# Editing a nanobody against a Clostridium DUF2922 protein

The target is a DUF2922 domain-containing protein from Clostridium.

Target sequence: MEYTLAMNFLTESGLKTTLSVSGVKTSLTKDEVNALMDIVISKNIFETNSGDLVKKAGAQLTQRQVTKFDVA

Starting nanobody, numbered sequentially rather than by an antibody scheme: EVQLVESGGGVVQPGGSLRLSCAASGSIDNILMMAWYRQAPGKQRELVALILGGDLIKSADSVKGRFTISRVNAKDTVYLQMNSLRPEDTALYYCYMLELGPGRLPEYWGQGTLVTVSS

All structures and outcomes here are model predictions, and experiments might show something different.

## Lysine 58 to leucine, leucine 100 to glycine

Problem: What do these edits do to the strength of the complex?

Solution: They are predicted to weaken it, so the starting nanobody remains the template, the best design so far. Its Lys58 rests against target Ile45 and Phe46, and its Leu100 against target Leu28 and Glu32. The mutant cannot be placed reliably, so its contacts are unknown and neither edit can be singled out.

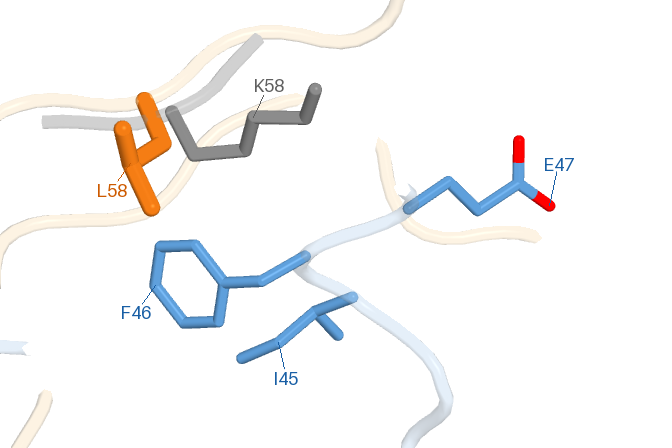
Lysine 58 to leucine, overlaid on the earlier pose near target Ile45, Phe46 and Glu47, with the old side chain gray, the new orange and the target blue. These views use one predicted model apiece and draw its polar contacts as dashes; the text follows the consensus of the predictions, so the two can differ.

## Aspartate 55 to glutamate, leucine 100 to proline

Problem: Is this mutant a weaker or stronger partner for the target?

Solution: Apparently neither, in the model, and the template stays. Binder Glu55 loses aspartate's hydrogen bond to target Ser22, while Pro100 keeps the packing against target Leu28 but not Glu32. Binder Leu32 now reaches that leucine too, perhaps compensating.

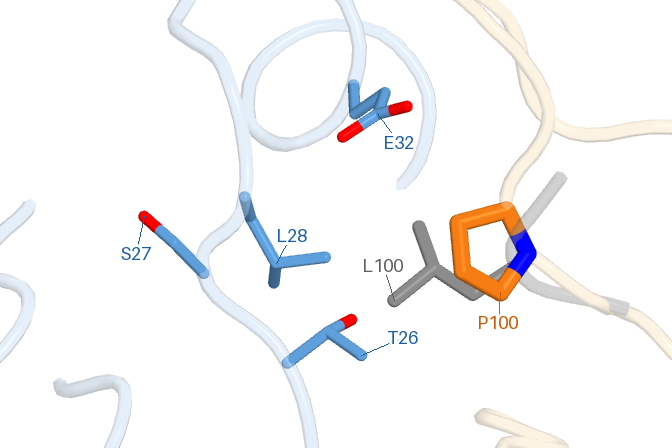
Leucine 100 to proline, near target Leu28 and Glu32.

## Asparagine 30 to glutamine

Problem: What happens to binding in this mutant?

Solution: Predicted binding goes up, and this becomes the template. In CDR1, Asn30 hydrogen-bonds to target Thr26. Gln30 instead bonds to the backbone of target Gly23 and Lys25 and lies against Val24 and Lys25. The extra carbon probably helps its amide reach this loop's backbone.

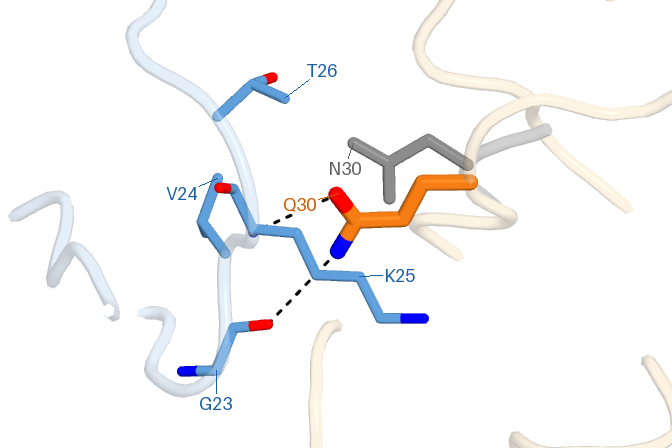
Asparagine 30 to glutamine, beside target Gly23 through Thr26.

## Leucine 56 to lysine

Problem: Does this mutant bind more tightly or more loosely than the template?

Solution: Neither; it is predicted to bind about as well and is set aside. In CDR2, Leu56 touches target Leu19 and Phe46, whereas Lys56 lies against Ser20. That new contact may offset the lost hydrophobic ones.

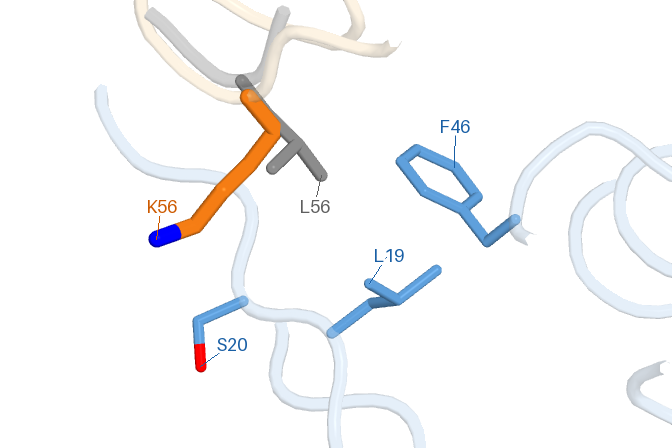
Leucine 56 to lysine, with target Leu19, Ser20 and Phe46.

## Lysine 58 to arginine

Problem: What does this edit do to the strength of the complex?

Solution: Nothing notable is predicted, so lysine stays. Binder Arg58 retains the positive charge and the contact with target Phe46, though not with Ile45.

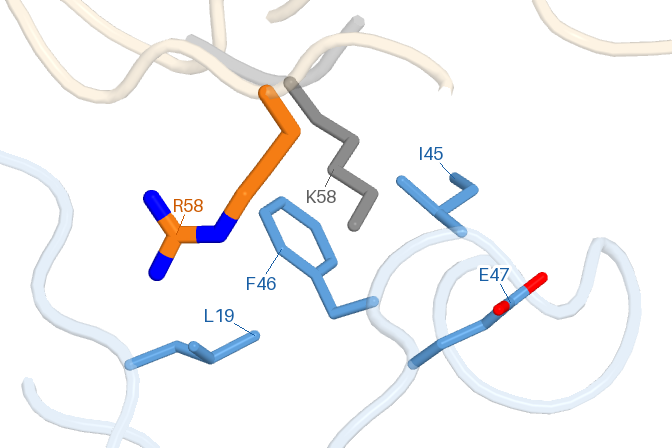
Lysine 58 to arginine, near target Ile45, Phe46 and Glu47.

## Aspartate 55 to asparagine, proline 102 to glycine

Problem: Does this pair make a weaker or stronger partner?

Solution: Stronger, it appears from the model, and both edits enter the template. Binder Asn55 keeps the hydrogen bond to target Ser22 and adds bonds to the backbone of Ser20 and Ser22, plausibly because an amide can donate hydrogens where aspartate cannot. Binder Gly102 loses proline's faint touch on target Glu32, and binder Lys58 gains a salt bridge to target Glu47. Either edit could be responsible.

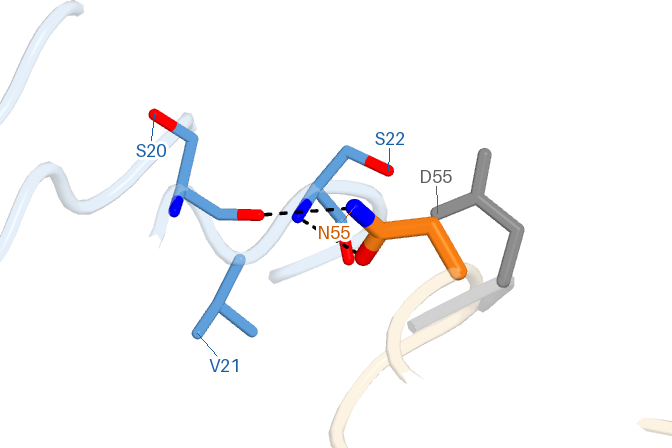
Aspartate 55 to asparagine, beside target Ser20, Val21 and Ser22.

## Glycine 54 to aspartate

Problem: What happens to binding with aspartate here?

Solution: It is predicted to rise, and the edit is kept. Binder Asp54 makes the same backbone-to-backbone hydrogen bond with target Ser22 as glycine, while binder Gln30 regains a bond to target Gly23 lost in the previous step. The local contacts do not explain the gain; replacing flexible glycine may steady CDR2.

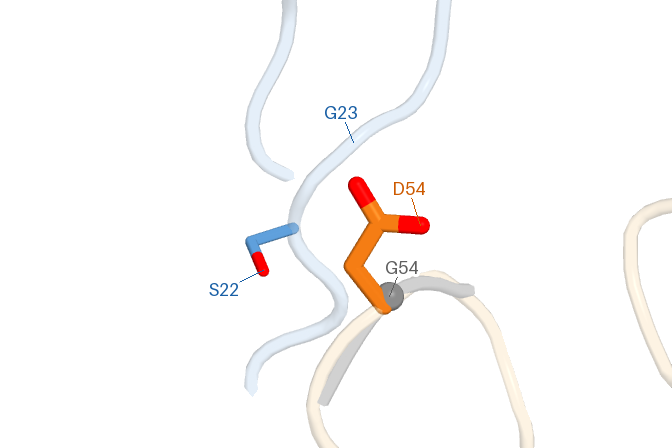
Glycine 54 to aspartate, beside target Ser22 and Gly23.

## Arginine 104 to serine

Problem: Does this mutant hold the target more tightly or more loosely?

Solution: Its computed binding is about the same, and the template stands. In CDR3, the backbone of Arg104 hydrogen-bonds to target Glu32, which Ser104 only grazes, so that bond seems dispensable.

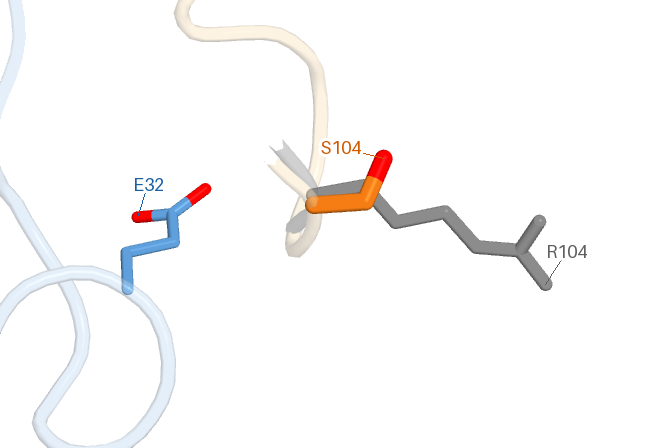
Arginine 104 to serine, near target Glu32.

## Aspartate 29 to tyrosine

Problem: What does tyrosine here do to the strength of the complex?

Solution: Nothing notable in the prediction, and it is not kept. Neither residue at this CDR1 position makes lasting contact with the target.

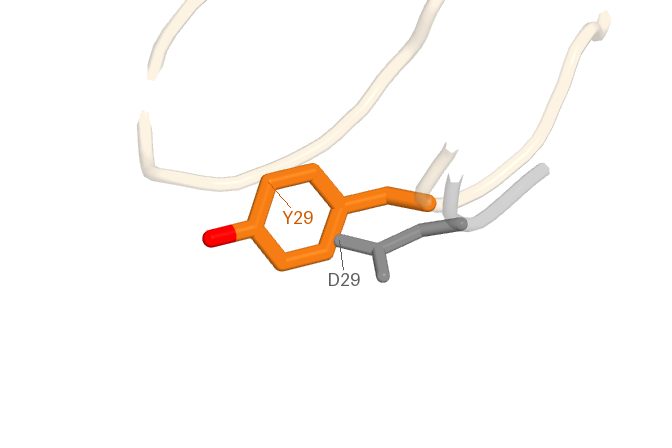
Aspartate 29 to tyrosine, with no target residue close enough to draw.

## Leucine 105 to phenylalanine

Problem: Is this mutant a weaker or stronger partner?

Solution: Apparently neither, as modelled, so leucine stays. Binder Leu105 sits against Ala35 and Leu36 of the target helix, and the larger ring also reaches Glu32 and Ile39. Contacts elsewhere are both gained and lost, which may cancel any benefit.

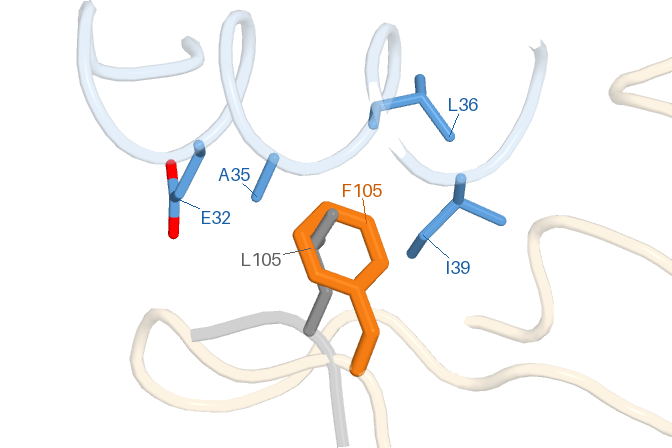
Leucine 105 to phenylalanine, with target Glu32, Ala35, Leu36 and Ile39.

## Proline 106 to isoleucine

Problem: What happens to binding after this edit?

Solution: It likely goes up, by the prediction, and Ile106 joins the template. Neither residue touches the target steadily, so the effect seems indirect, perhaps through freeing the CDR3 backbone. Binder Gln30 and Asp54 gain hydrogen bonds to target Thr26 and Ser22 respectively, and binder Leu52 reaches target Leu36, although binder Gln30 and Leu100 give up some contacts.

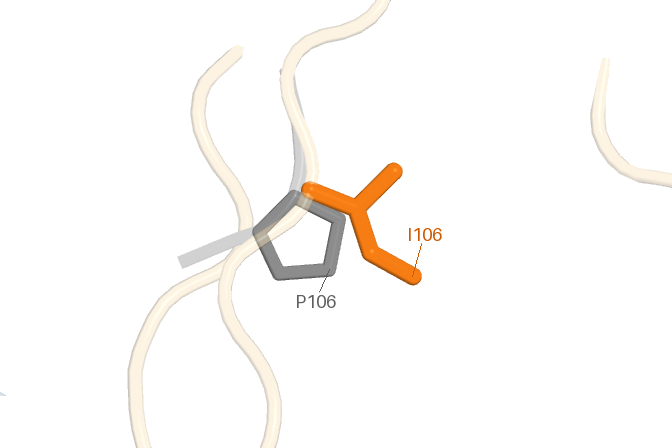
Proline 106 to isoleucine, with no target residue near enough to show.

## Glycine 101 to proline

Problem: Does this mutant bind more tightly or more loosely than the template?

Solution: Neither, according to the model, so glycine stays. Both residues only brush the target. Binder Leu100 and Gly103 lose contacts with target Glu32, possibly balanced by new ones from CDR1 and CDR2.

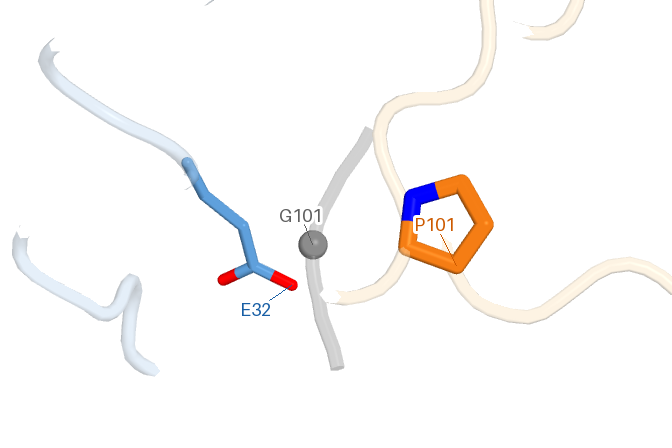
Glycine 101 to proline near target Glu32, with the old binder overlaid on the new pose.

## Lysine 58 to arginine, glutamate 99 to aspartate

Problem: What does this pair do to the strength of the complex?

Solution: Nothing notable is predicted, and neither edit is kept. Binder Arg58 still lies against target Ile45 and Phe46 but lacks the salt bridge to Glu47. Binder position 99 has no stable contact either way. The bridge from binder Glu107 to target Lys43 also disappears, suggesting that neither charge pair is essential.

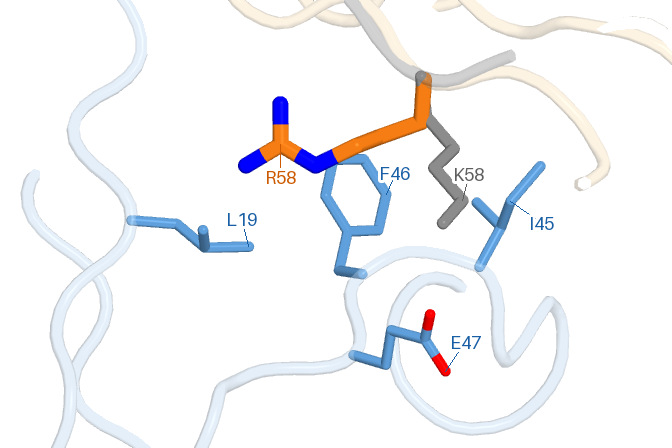
Lysine 58 to arginine, with target Ile45, Phe46 and Glu47.

## Leucine 56 to glutamine

Problem: Is this mutant a weaker or stronger partner?

Solution: Far weaker, it appears from the model, so the template stands. Binder Leu56 now nestles against target Leu19, Ser20, Val21 and Phe46. Gln56 keeps only Ser20, adding a hydrogen bond to its backbone, and binder Leu52 loses target Leu36 and Phe46. Lost hydrophobic packing is the likely cost. Lysine may be tolerated in the earlier template because leucine makes fewer contacts there.

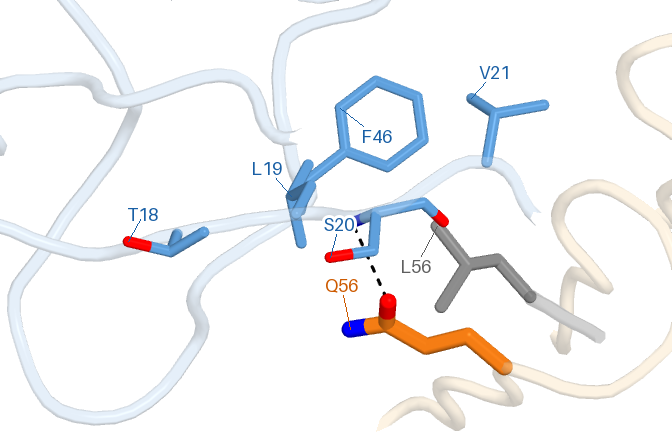
Leucine 56 to glutamine, with target Leu19, Ser20, Val21 and Phe46.

## Aspartate 54 to glycine, asparagine 55 to aspartate

Problem: What happens to binding when both starting residues return?

Solution: Predicted binding goes down, and the edits are dropped. Binder Gly54 keeps only its backbone bond to target Ser22. Binder Asp55 still bonds to that serine but loses asparagine's packing and its bonds to the target backbone, consistent with a preference for a donor here.

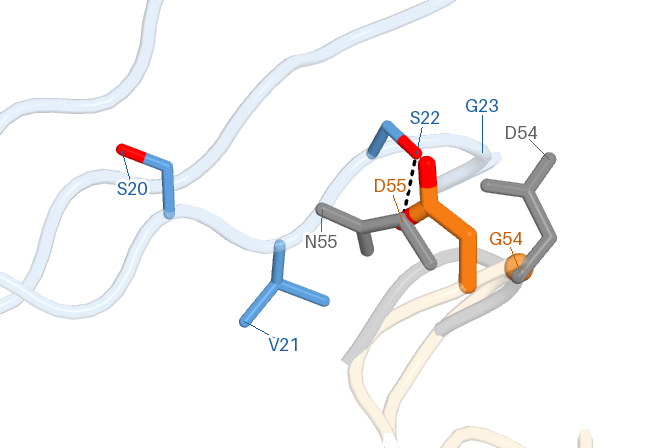
Aspartate 54 to glycine and asparagine 55 to aspartate, beside target Ser20 through Gly23.

## Aspartate 54 to glutamine, arginine 104 to asparagine

Problem: Does this mutant bind more tightly or more loosely?

Solution: Much more loosely in the prediction, so the template stays. Binder Gln54 keeps the backbone pairing with target Ser22 but loses aspartate's additional bond, and neighbouring Asn55 no longer packs against target Val21 and Ser22. Binder position 104 only skims target Glu32 either way. Suspicion falls on position 54, though the edits are not separated.

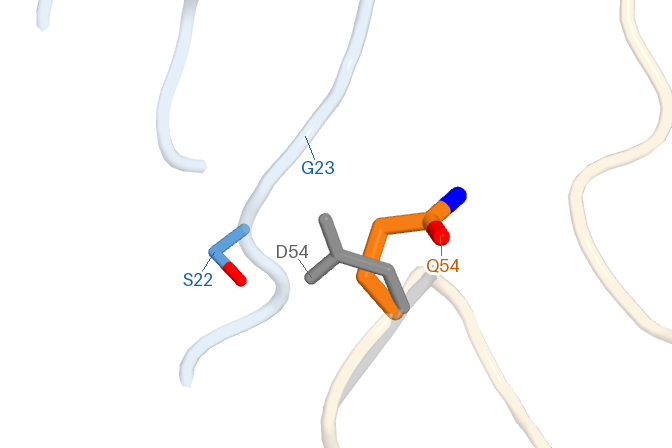
Aspartate 54 to glutamine, beside target Ser22 and Gly23.

## Leucine 52 to alanine, asparagine 55 to glutamine

Problem: What do these edits do to the strength of the complex?

Solution: They greatly weaken the modelled complex and are discarded. Binder Leu52 spans target Val21, Leu36 and Phe46, which alanine seems too small to do. Binder Gln55 loses asparagine's hydrogen bonds, and Asp54 beside it loses its bonds to target Ser22. Both edits may contribute.

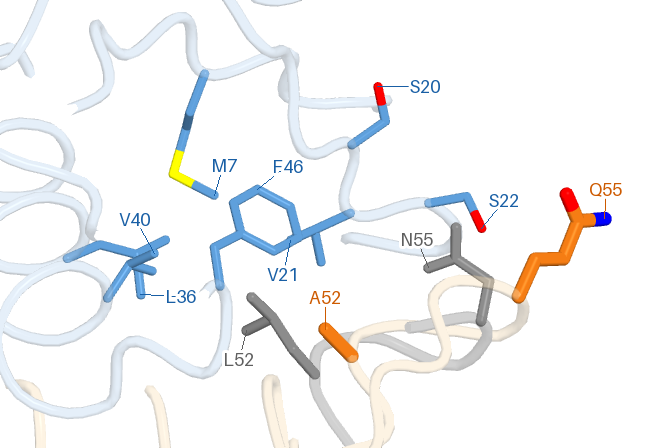
Leucine 52 to alanine and asparagine 55 to glutamine, with target Val21, Ser22, Leu36 and Phe46.

## Arginine 104 to phenylalanine

Problem: Is this mutant a weaker or stronger partner?

Solution: Neither, by the prediction, and arginine stays. Both residues hardly reach target Glu32. As with serine, the side chain seems to matter little.

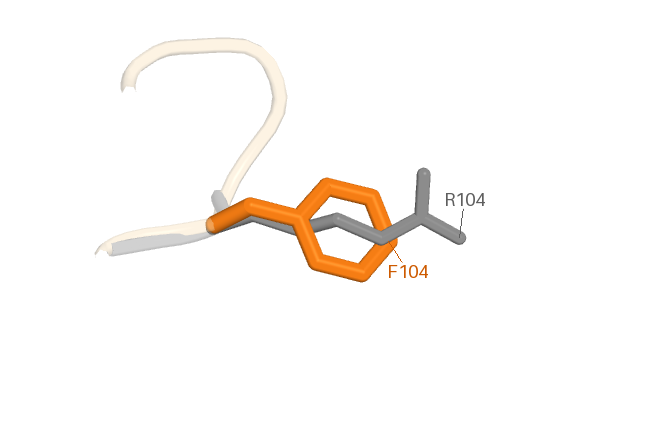
Arginine 104 to phenylalanine, with no target residue close enough to draw.

## Asparagine 55 to glutamine, lysine 58 to valine

Problem: What happens to binding in this mutant?

Solution: It is predicted to fall sharply, and neither edit is kept. Binder Gln55 loses steady contact with the target, while Val58 keeps target Phe46 but loses Ile45 and Glu47. Both mutants carrying Gln55 fare badly, hinting that the longer amide fits poorly, but neither tests it alone.

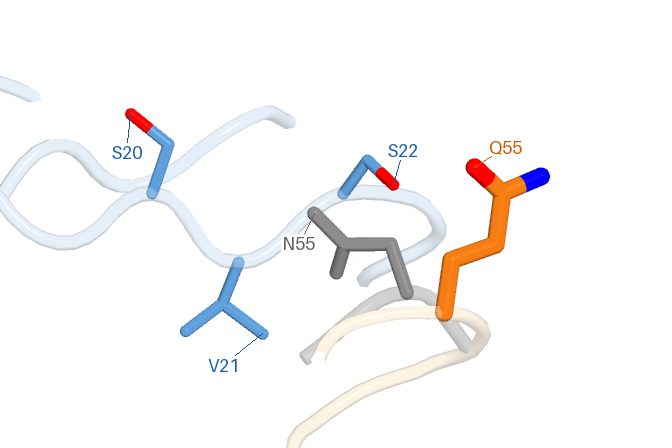
Asparagine 55 to glutamine, near target Ser20, Val21 and Ser22.

## The final design and what the target wants

The best design carries asparagine 30 to glutamine, glycine 54 to aspartate, aspartate 55 to asparagine, proline 102 to glycine and proline 106 to isoleucine. It is predicted to bind far better than the start, with moderate confidence in the modelled interface.

Final sequence: EVQLVESGGGVVQPGGSLRLSCAASGSIDQILMMAWYRQAPGKQRELVALILGDNLIKSADSVKGRFTISRVNAKDTVYLQMNSLRPEDTALYYCYMLELGGGRLIEYWGQGTLVTVSS

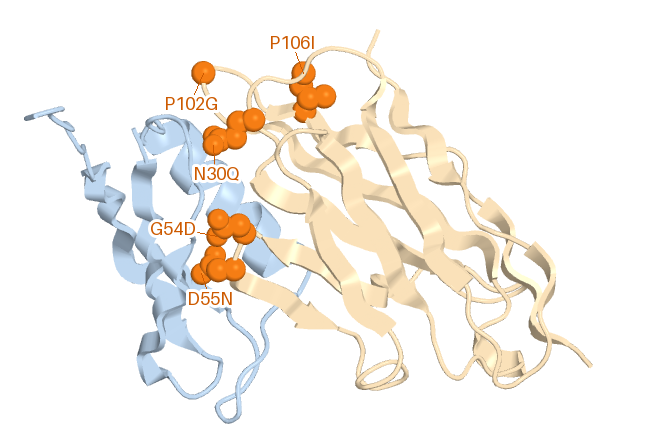
The final complex, with the target pale blue, the binder pale orange and the changed side chains as orange spheres.

The predictions favor a CDR2 that hydrogen-bonds to target Ser20 and Ser22 through short polar residues, Asp54 and Asn55. Around them, binder Leu50, Leu52 and Leu56 cover a hydrophobic surface formed by target Leu19, Val21, Leu36, Ile45 and Phe46. Binder position 58 suits a long, positive side chain, and Gln30 supplies an amide that reaches target Lys25 and Thr26.

In CDR3, Leu98, Leu100 and Leu105 meet the target helix, where a larger ring at binder position 105 brings no predicted gain. Isoleucine is favored over proline at binder position 106, while positions 29 and 104 offer little. The predictions argue against glutamine at binder position 56 and, less certainly because the edits come paired, against lengthening residues 54 or 55, shrinking Leu52, placing a branched hydrophobic residue at 58 or reducing Leu100 to glycine.